Q: The target is a DUF86 domain-containing protein from Cyanophyceae: MPSRDWRLRLQDILESISEIEQRTKAMTFEEFAKNQTNIKAVLYDFIIIGEATRNVPKEIQSRYPLIPWRLMAGMRNVATHEYFQVNLSRIWATIREDLPTLVPQIQEVLSREKKQNSCGAFVIFRVC

The starting design is a 63-residue minibinder: MPEIARRLSWEDLEKMSMAELSMLIDMAEDWLERNPGSPDAEAVDDFLNDAVYLLRFKKMQQQ

Computed backbone of the complex, before any changes:
Amino acid sequence: MPSRDWRLRLQDILESISEIEQRTKAMTFEEFAKNQTNIKAVLYDFIIIGEATRNVPKEIQSRYPLIPWRLMAGMRNVATHEYFQVNLSRIWATIREDLPTLVPQIQEVLSREKKQNSCGAFVIFRVC
Amino acid sequence: MPEIARRLSWEDLEKMSMAELSMLIDMAEDWLERNPGSPDAEAVDDFLNDAVYLLRFKKMQQQ
């Protein structure tokens, strides 16, 4: 079911955020910037988040307008643009300022959309 | 709007002010709303994502 695939994409986003947070939680920016393995791992997770966001249906995104879907989708492009000319402070700012608030927001979508089949059935019945 | 999205690079957007980025974002959003089936919509959408991300970063620098 195409609608089932987008729920997996939301879980992919949460997993990627968790991996970034676990990797960077005890680091300073200077420690992050010195280790190419950490930088590459974070950029890979940025790509996953951006790509997974693109696979969340516009209908779902429109139901949660306070979630910064475009910022999340842009994380893929950040990873590709910054790979060779890396502005690491921009990457670090996203990690520290944006990712923590995304976690409960994405969890709310997963929680509310588990009941979508009941709500969707009523909507479909009314339209038909 | 697609012509603008093709001409402005990431480096160009990085140099823009918050006001200029906000204007480009509004223009791209309006264009996408008016042209949902356009073959250029994906390129404009990708451009919009870049502008939104860079605007967010500039806002963080103001704090």
């Amino acid at each position: 079911m195409p609608s089932r695939d987008w729920r997996l994409r939301l879980q992919d986003i949460l997993e990627s955020i968790s991996e970034i947070e676990q990797r960077t939680k005890a680091m300073t920016f200077e420690e992050f910037a010195k280790n190419q393995t950490n930088i590459k791992a974070v950029l890979y997770d940025f790509i996953i988040i951006g790509e997974a966001t693109r696979n969340v249906p516009k209908e779902i995104q429109s139901r949660y307008p306070l979630i910064p879907w475009r910022l999340m989708a842009g994380m893929r492009n950040v990873a590709t643009h910054e790979y060779f000319q890396v502005n690491l402070s921009r990457i670090w700012a996203t990690i520290r300022e944006d990712l923590p608030t995304l976690v409960p927001q994405i969890q709310e979508v997963l929680s509310r959309e588990k009941k979508q089949n009941s709500c969707g059935a009523f909507v479909i019945f009314r339209v038909c | 709007m697609p012509e603008i999205a093709r001409r402005l690079s990431w480096e160009d957007l990085e140099k823009m002010s918050m006001a200029e980025l906000s204007m480009l974002i509004d223009m791209a959003e309006d264009w996408l709303e008016r042209n949902p089936g356009s073959p250029d919509a994906e390129a404009v959408d990708d451009f919009l994502n870049d502008a939104v991300y860079l605007l967010r970063f500039k806002k963080m620098q103001q704090q």

How does it sit?

A: Its fourth helix lies along a helical target surface that includes Arg70, Leu71, Asn77, Val78, Arg90 and Asp98. The binder's second helix adds Trp10 and Glu14. Every structure and binding outcome here is computed, not measured.

Q: The first round mutates binder asparagine 49 to tyrosine. Is that at least as good as the start?

A: It roughly matches it in predicted binding, so the start remains the incumbent, the best design so far. A hydrogen bond to target Arg70 gives way to packing against Arg54, Arg70, Ala73 and Gly74, perhaps an even trade.

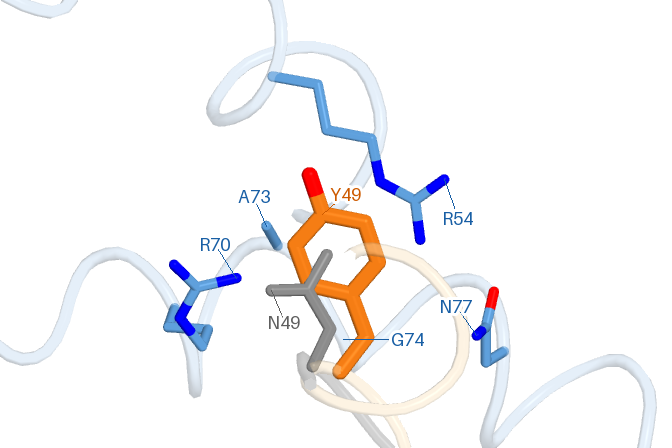
Asparagine 49 (gray) to tyrosine (orange), with target Arg54, Arg70, Ala73 and Gly74 in blue. These views use one predicted model apiece and draw its polar contacts as dashes; a bond that most other predictions lack is treated as absent in the text.

Q: Any binding penalty from tryptophan 10 to asparagine?

A: Yes, a predicted penalty. Asparagine hydrogen-bonds to target His81, but that apparently cannot replace the large ring lying against Val78 and His81.

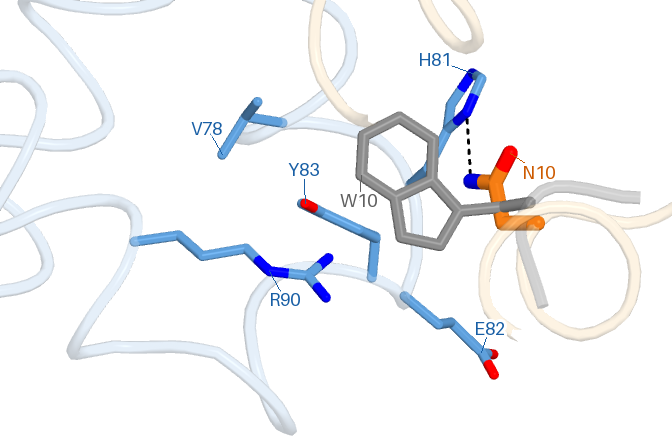
Tryptophan 10 to asparagine, with target Val78 and His81.

Q: Is tyrosine 53 to phenylalanine worth synthesizing for tighter binding?

A: No, it is expected to bind worse. The ring still meets target Leu71, Val78 and Arg90, but loses Met75 and, lacking a hydroxyl, the hydrogen bond to Thr94. Little seems to compensate.

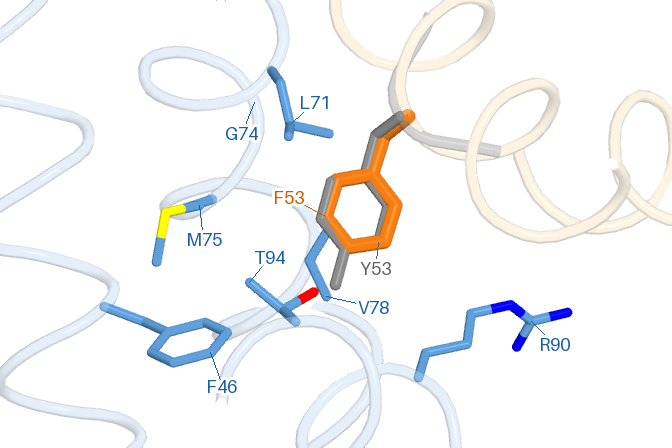
Tyrosine 53 to phenylalanine, with target Leu71, Met75, Val78 and Thr94.

Q: How does arginine 56 to methionine affect the bound state?

A: The modelled bound state is greatly destabilised. Methionine keeps the contact with target Leu71 but cannot form the salt bridge to Asp98, suggesting that the charge pair matters.

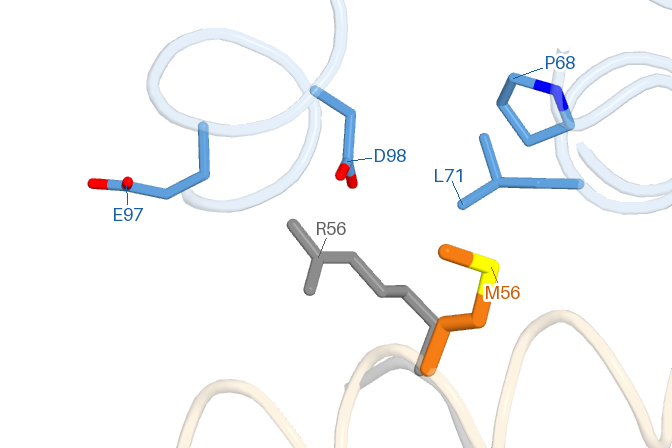
Arginine 56 to methionine, with target Leu71 and Asp98.

Q: What is your verdict on tryptophan 10 to threonine?

A: Unfavourable; predicted binding goes down. Threonine loses target Val78 and only grazes His81, probably being too short to cover this patch.

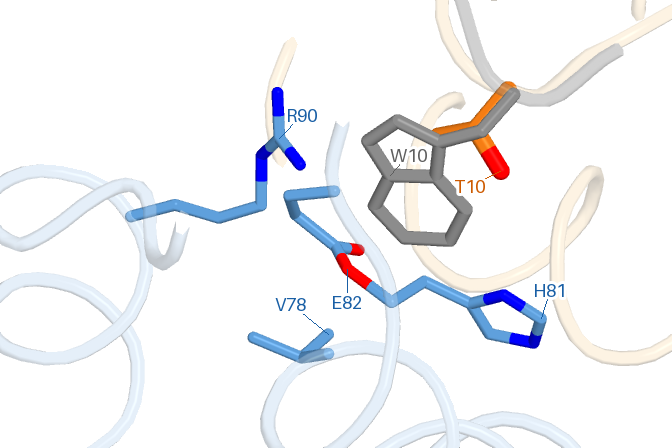
Tryptophan 10 to threonine, with target Val78 and His81.

Q: Does arginine 56 to glutamine make the binder less sticky?

A: Yes, less sticky in the prediction. Glutamine still rests on target Leu71 and hydrogen-bonds to Asp98. That neutral bond may partly replace the salt bridge, which would explain a milder loss than with methionine.

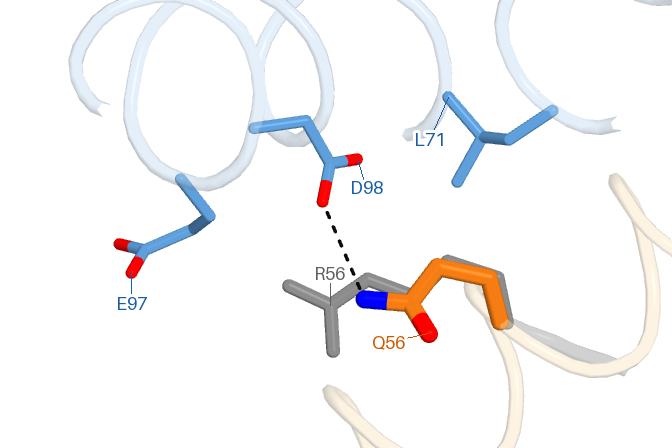
Arginine 56 to glutamine, with target Leu71, Glu97 and Asp98.

Q: Does aspartate 45 to tryptophan at least match the incumbent?

A: No, it is predicted to fall far short. Aspartate forms a salt bridge with target Arg70, which a bulky neutral ring cannot do. The variant has no reliable placement, so its new contacts are unknown.

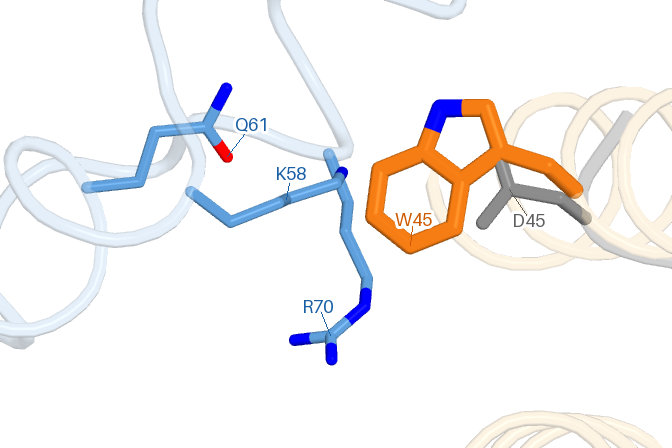
Aspartate 45 to tryptophan, with target Lys58, Gln61 and Arg70.

Q: Is there a cost to mutating glutamate 14 to tyrosine?

A: Yes, a large computed one. Glutamate sits near the like-charged target Glu82 but also pairs with Arg90. Losing that salt bridge may outweigh any relief from repulsion, though the new structure is too uncertain to say.

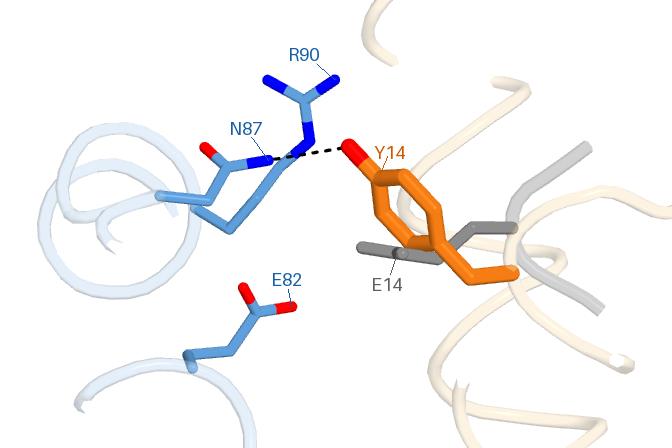
Glutamate 14 to tyrosine, with target Glu82 and Arg90.

Q: Would tryptophan 10 to histidine be worth making?

A: No, predicted binding is weaker. Histidine lies against target His81 and adds a hydrogen bond to Glu82, yet it loses Val78, as asparagine and threonine do. Tryptophan's broad nonpolar surface seems more useful here than a polar bond.

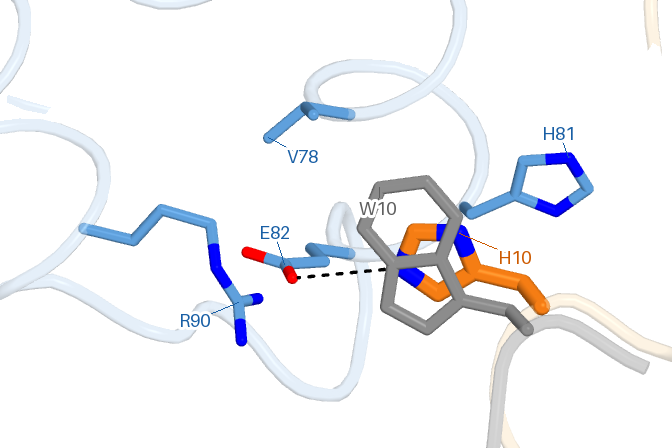
Tryptophan 10 to histidine, with target Val78, His81 and Glu82.

Q: What does phenylalanine 57 to tryptophan do to the bound state?

A: It stabilises the modelled complex, and this variant becomes the incumbent. Both rings touch target Ser89, Arg90 and Ala93, so the contacts alone do not explain the gain. The larger ring may cover them more fully.

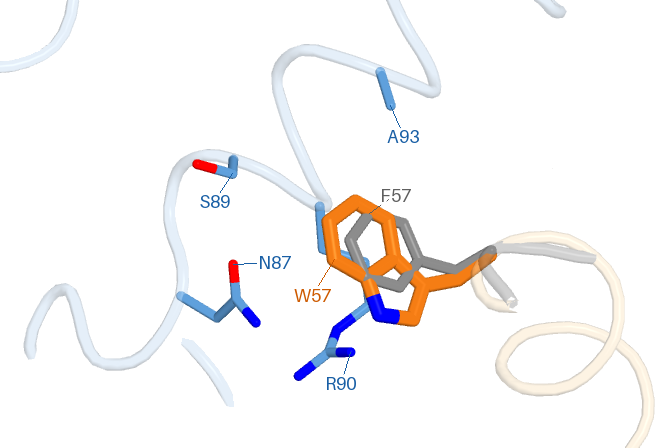
Phenylalanine 57 to tryptophan, with target Ser89, Arg90 and Ala93.

Q: With Trp57 carried forward, how do you judge aspartate 45 to asparagine?

A: Unfavourably; computed binding drops. The salt bridge to target Arg70 becomes a hydrogen bond. Since the side chains are nearly the same shape, the missing charge is the likely cause.

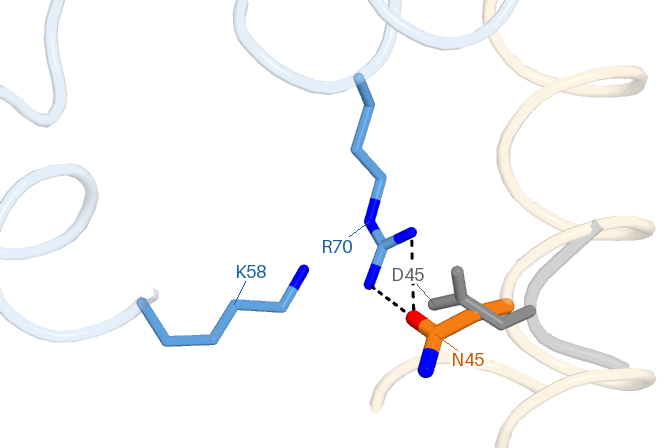
Aspartate 45 to asparagine, with target Lys58 and Arg70.

Q: On this incumbent, does glutamate 14 to tyrosine loosen the binder's hold?

A: Yes, the predicted hold is much looser. Again the charge that pairs with target Arg90 is gone, and no trustworthy bound arrangement emerges.

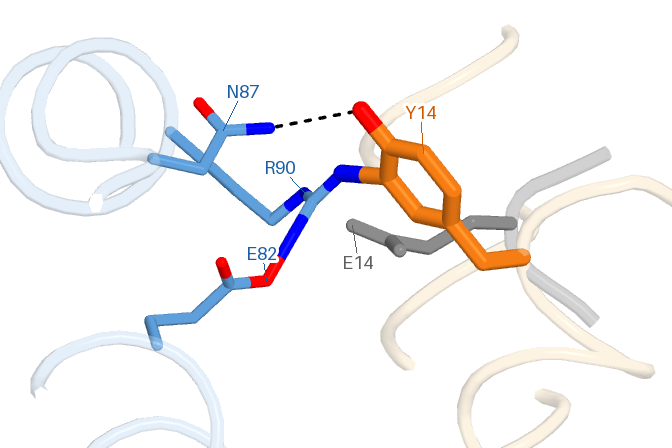
Glutamate 14 to tyrosine, with target Glu82, Asn87 and Arg90.

Q: I need something as good as the incumbent. Does tryptophan 57 to leucine clear that bar?

A: No, it falls short in the prediction. Leucine keeps target Arg90 but loses Ser89 and Ala93, and binder Leu54 also parts from Arg90. This site appears to reward a broad side chain.

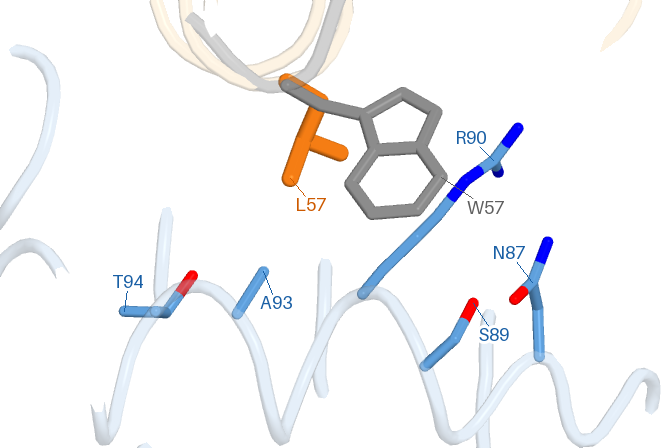
Tryptophan 57 to leucine, with target Ser89, Arg90 and Ala93.

Q: Any penalty from asparagine 49 to histidine?

A: Yes, a heavy one is predicted. Histidine keeps a hydrogen bond to target Arg70 and adds packing against Arg70, Ala73 and Gly74, so the contacts leave the loss unexplained.

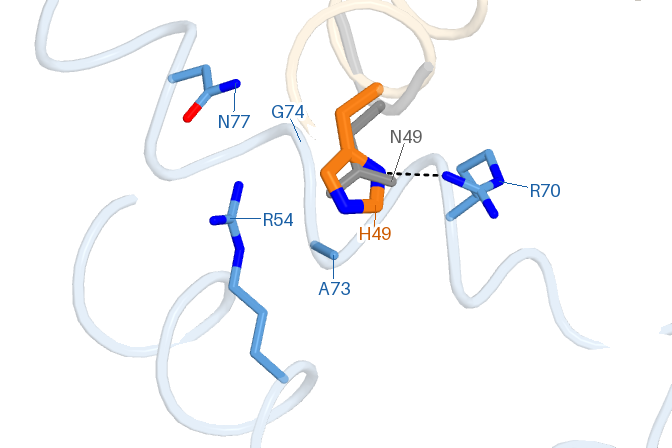
Asparagine 49 to histidine, with target Arg70, Ala73 and Gly74.

Q: If I want tighter binding, should I synthesize tyrosine 53 to methionine?

A: It is likely worth it: predicted binding improves, and Met53 joins Trp57 in the incumbent. Methionine gives up target Arg90 and the Thr94 hydrogen bond, keeps Leu71, Met75 and Val78, and adds Gly74. A flexible nonpolar chain may fit this hydrophobic patch better than a rigid ring. Other contacts shift too: binder Asn49 gains target Ala73 and Gly74, while binder Trp10 loses target Val78.

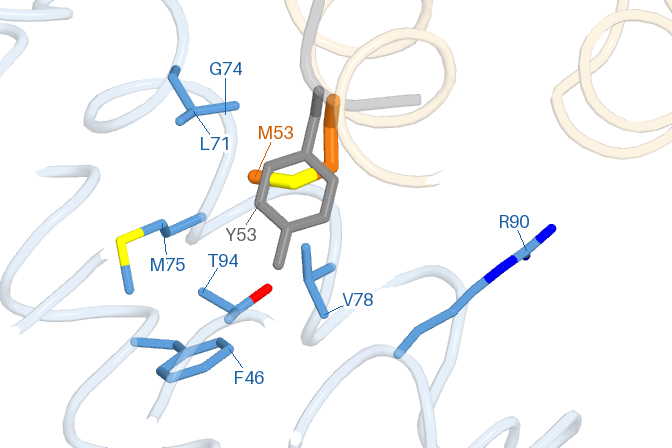
Tyrosine 53 to methionine, with target Leu71, Gly74, Met75 and Val78.

Q: How would you characterise the round that takes methionine 53 to glutamate?

A: The computed bound state is severely destabilised, and the variant cannot be placed with confidence. Burying a charge among target Leu71, Met75 and Val78 would plausibly be costly, since it must shed its water.

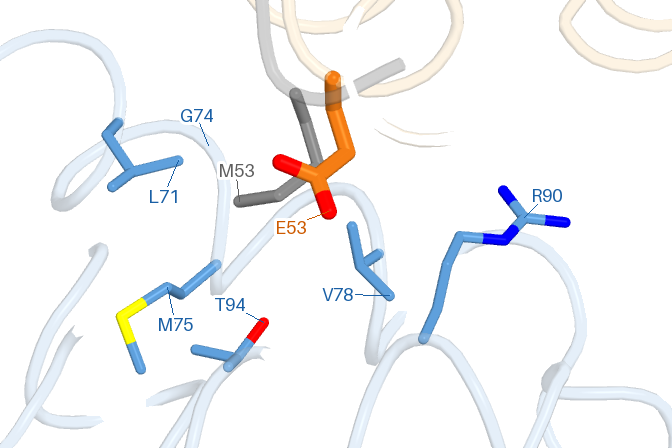
Methionine 53 to glutamate, with target Leu71, Met75 and Val78.

Q: What verdict does asparagine 49 to valine get?

A: Very unfavourable; predicted binding falls sharply. Valine touches target Arg70 and Ala73 but loses Gly74 and the hydrogen bond to Arg70. Binder Asp46 also loses its hydrogen bonding to target Asn77, so the damage may extend beyond the mutation.

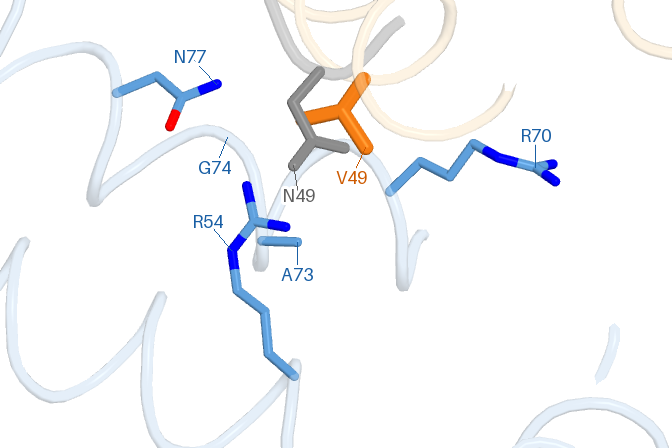
Asparagine 49 to valine, with target Arg70, Ala73, Gly74 and Asn77.

Q: Is the binder less sticky with tryptophan 57 to valine?

A: Yes, far less, as modelled. In this incumbent, tryptophan lies against target Val78 and Arg90 and hydrogen-bonds to Thr94 and the Arg90 backbone. Valine retains only the Arg90 packing, presumably because it is small and lacks a polar group.

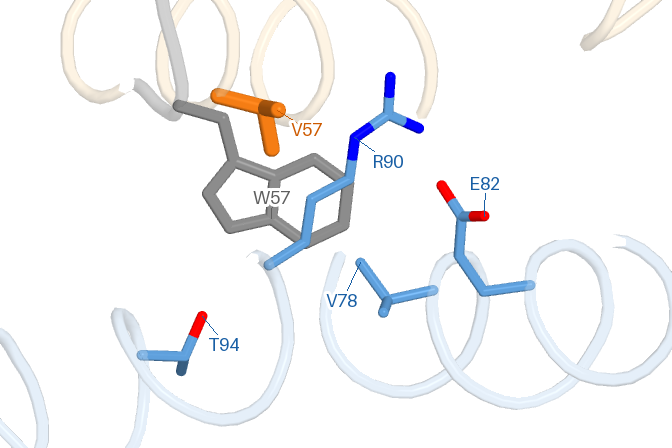
Tryptophan 57 to valine, with target Val78, Arg90 and Thr94.

Q: With Met53 in place, does asparagine 49 to histidine measure up to the incumbent?

A: No, its predicted binding is far weaker. Histidine sits against target Arg70, Ala73 and Gly74 without the hydrogen bond to Arg70. That cannot be the whole explanation, since in earlier rounds histidine fares badly with the bond and tyrosine is tolerated without it.

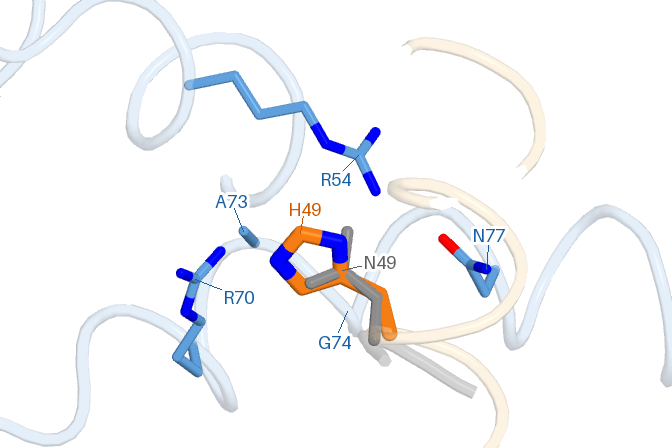
Asparagine 49 to histidine, with target Arg54, Arg70, Ala73 and Gly74.

Q: Which design comes out best overall?

A: The one carrying phenylalanine 57 to tryptophan and tyrosine 53 to methionine. It is predicted to bind far better than the start, and its interface is modelled with confidence.

Its sequence is: MPEIARRLSWEDLEKMSMAELSMLIDMAEDWLERNPGSPDAEAVDDFLNDAVMLLRWKKMQQQ

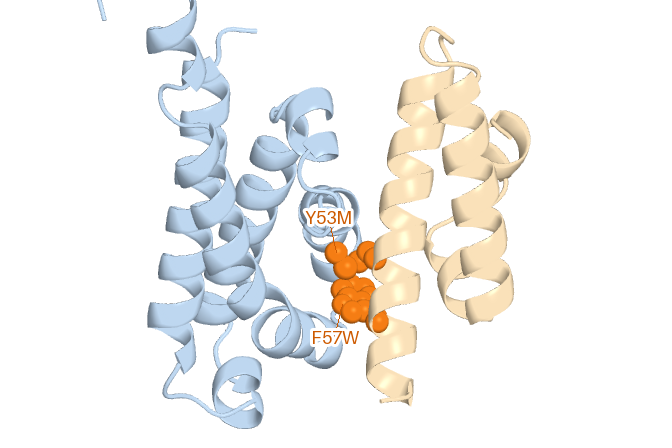
The final complex, with the target pale blue, the binder pale orange, and binder Met53 and Trp57 as orange spheres.

Q: So what does this target want from a binder?

A: The predictions favour a nonpolar centre flanked by charge pairs. Binder position 53 does best with flexible methionine against target Leu71, Gly74, Met75 and Val78. Positions 57 and 10 prefer tryptophan, the former beside target Arg90 and Thr94, the latter on His81. Around them, binder Glu14, Asp45 and Arg56 supply opposite charges to target Arg90, Arg70 and Asp98 respectively. Asparagine is the safest choice at binder position 49, with tyrosine tolerated in the starting design.

The predictions argue against neutralising those salt bridges, shrinking either tryptophan, putting glutamate at 53, or using histidine or valine at 49, even where a replacement appears to add contacts.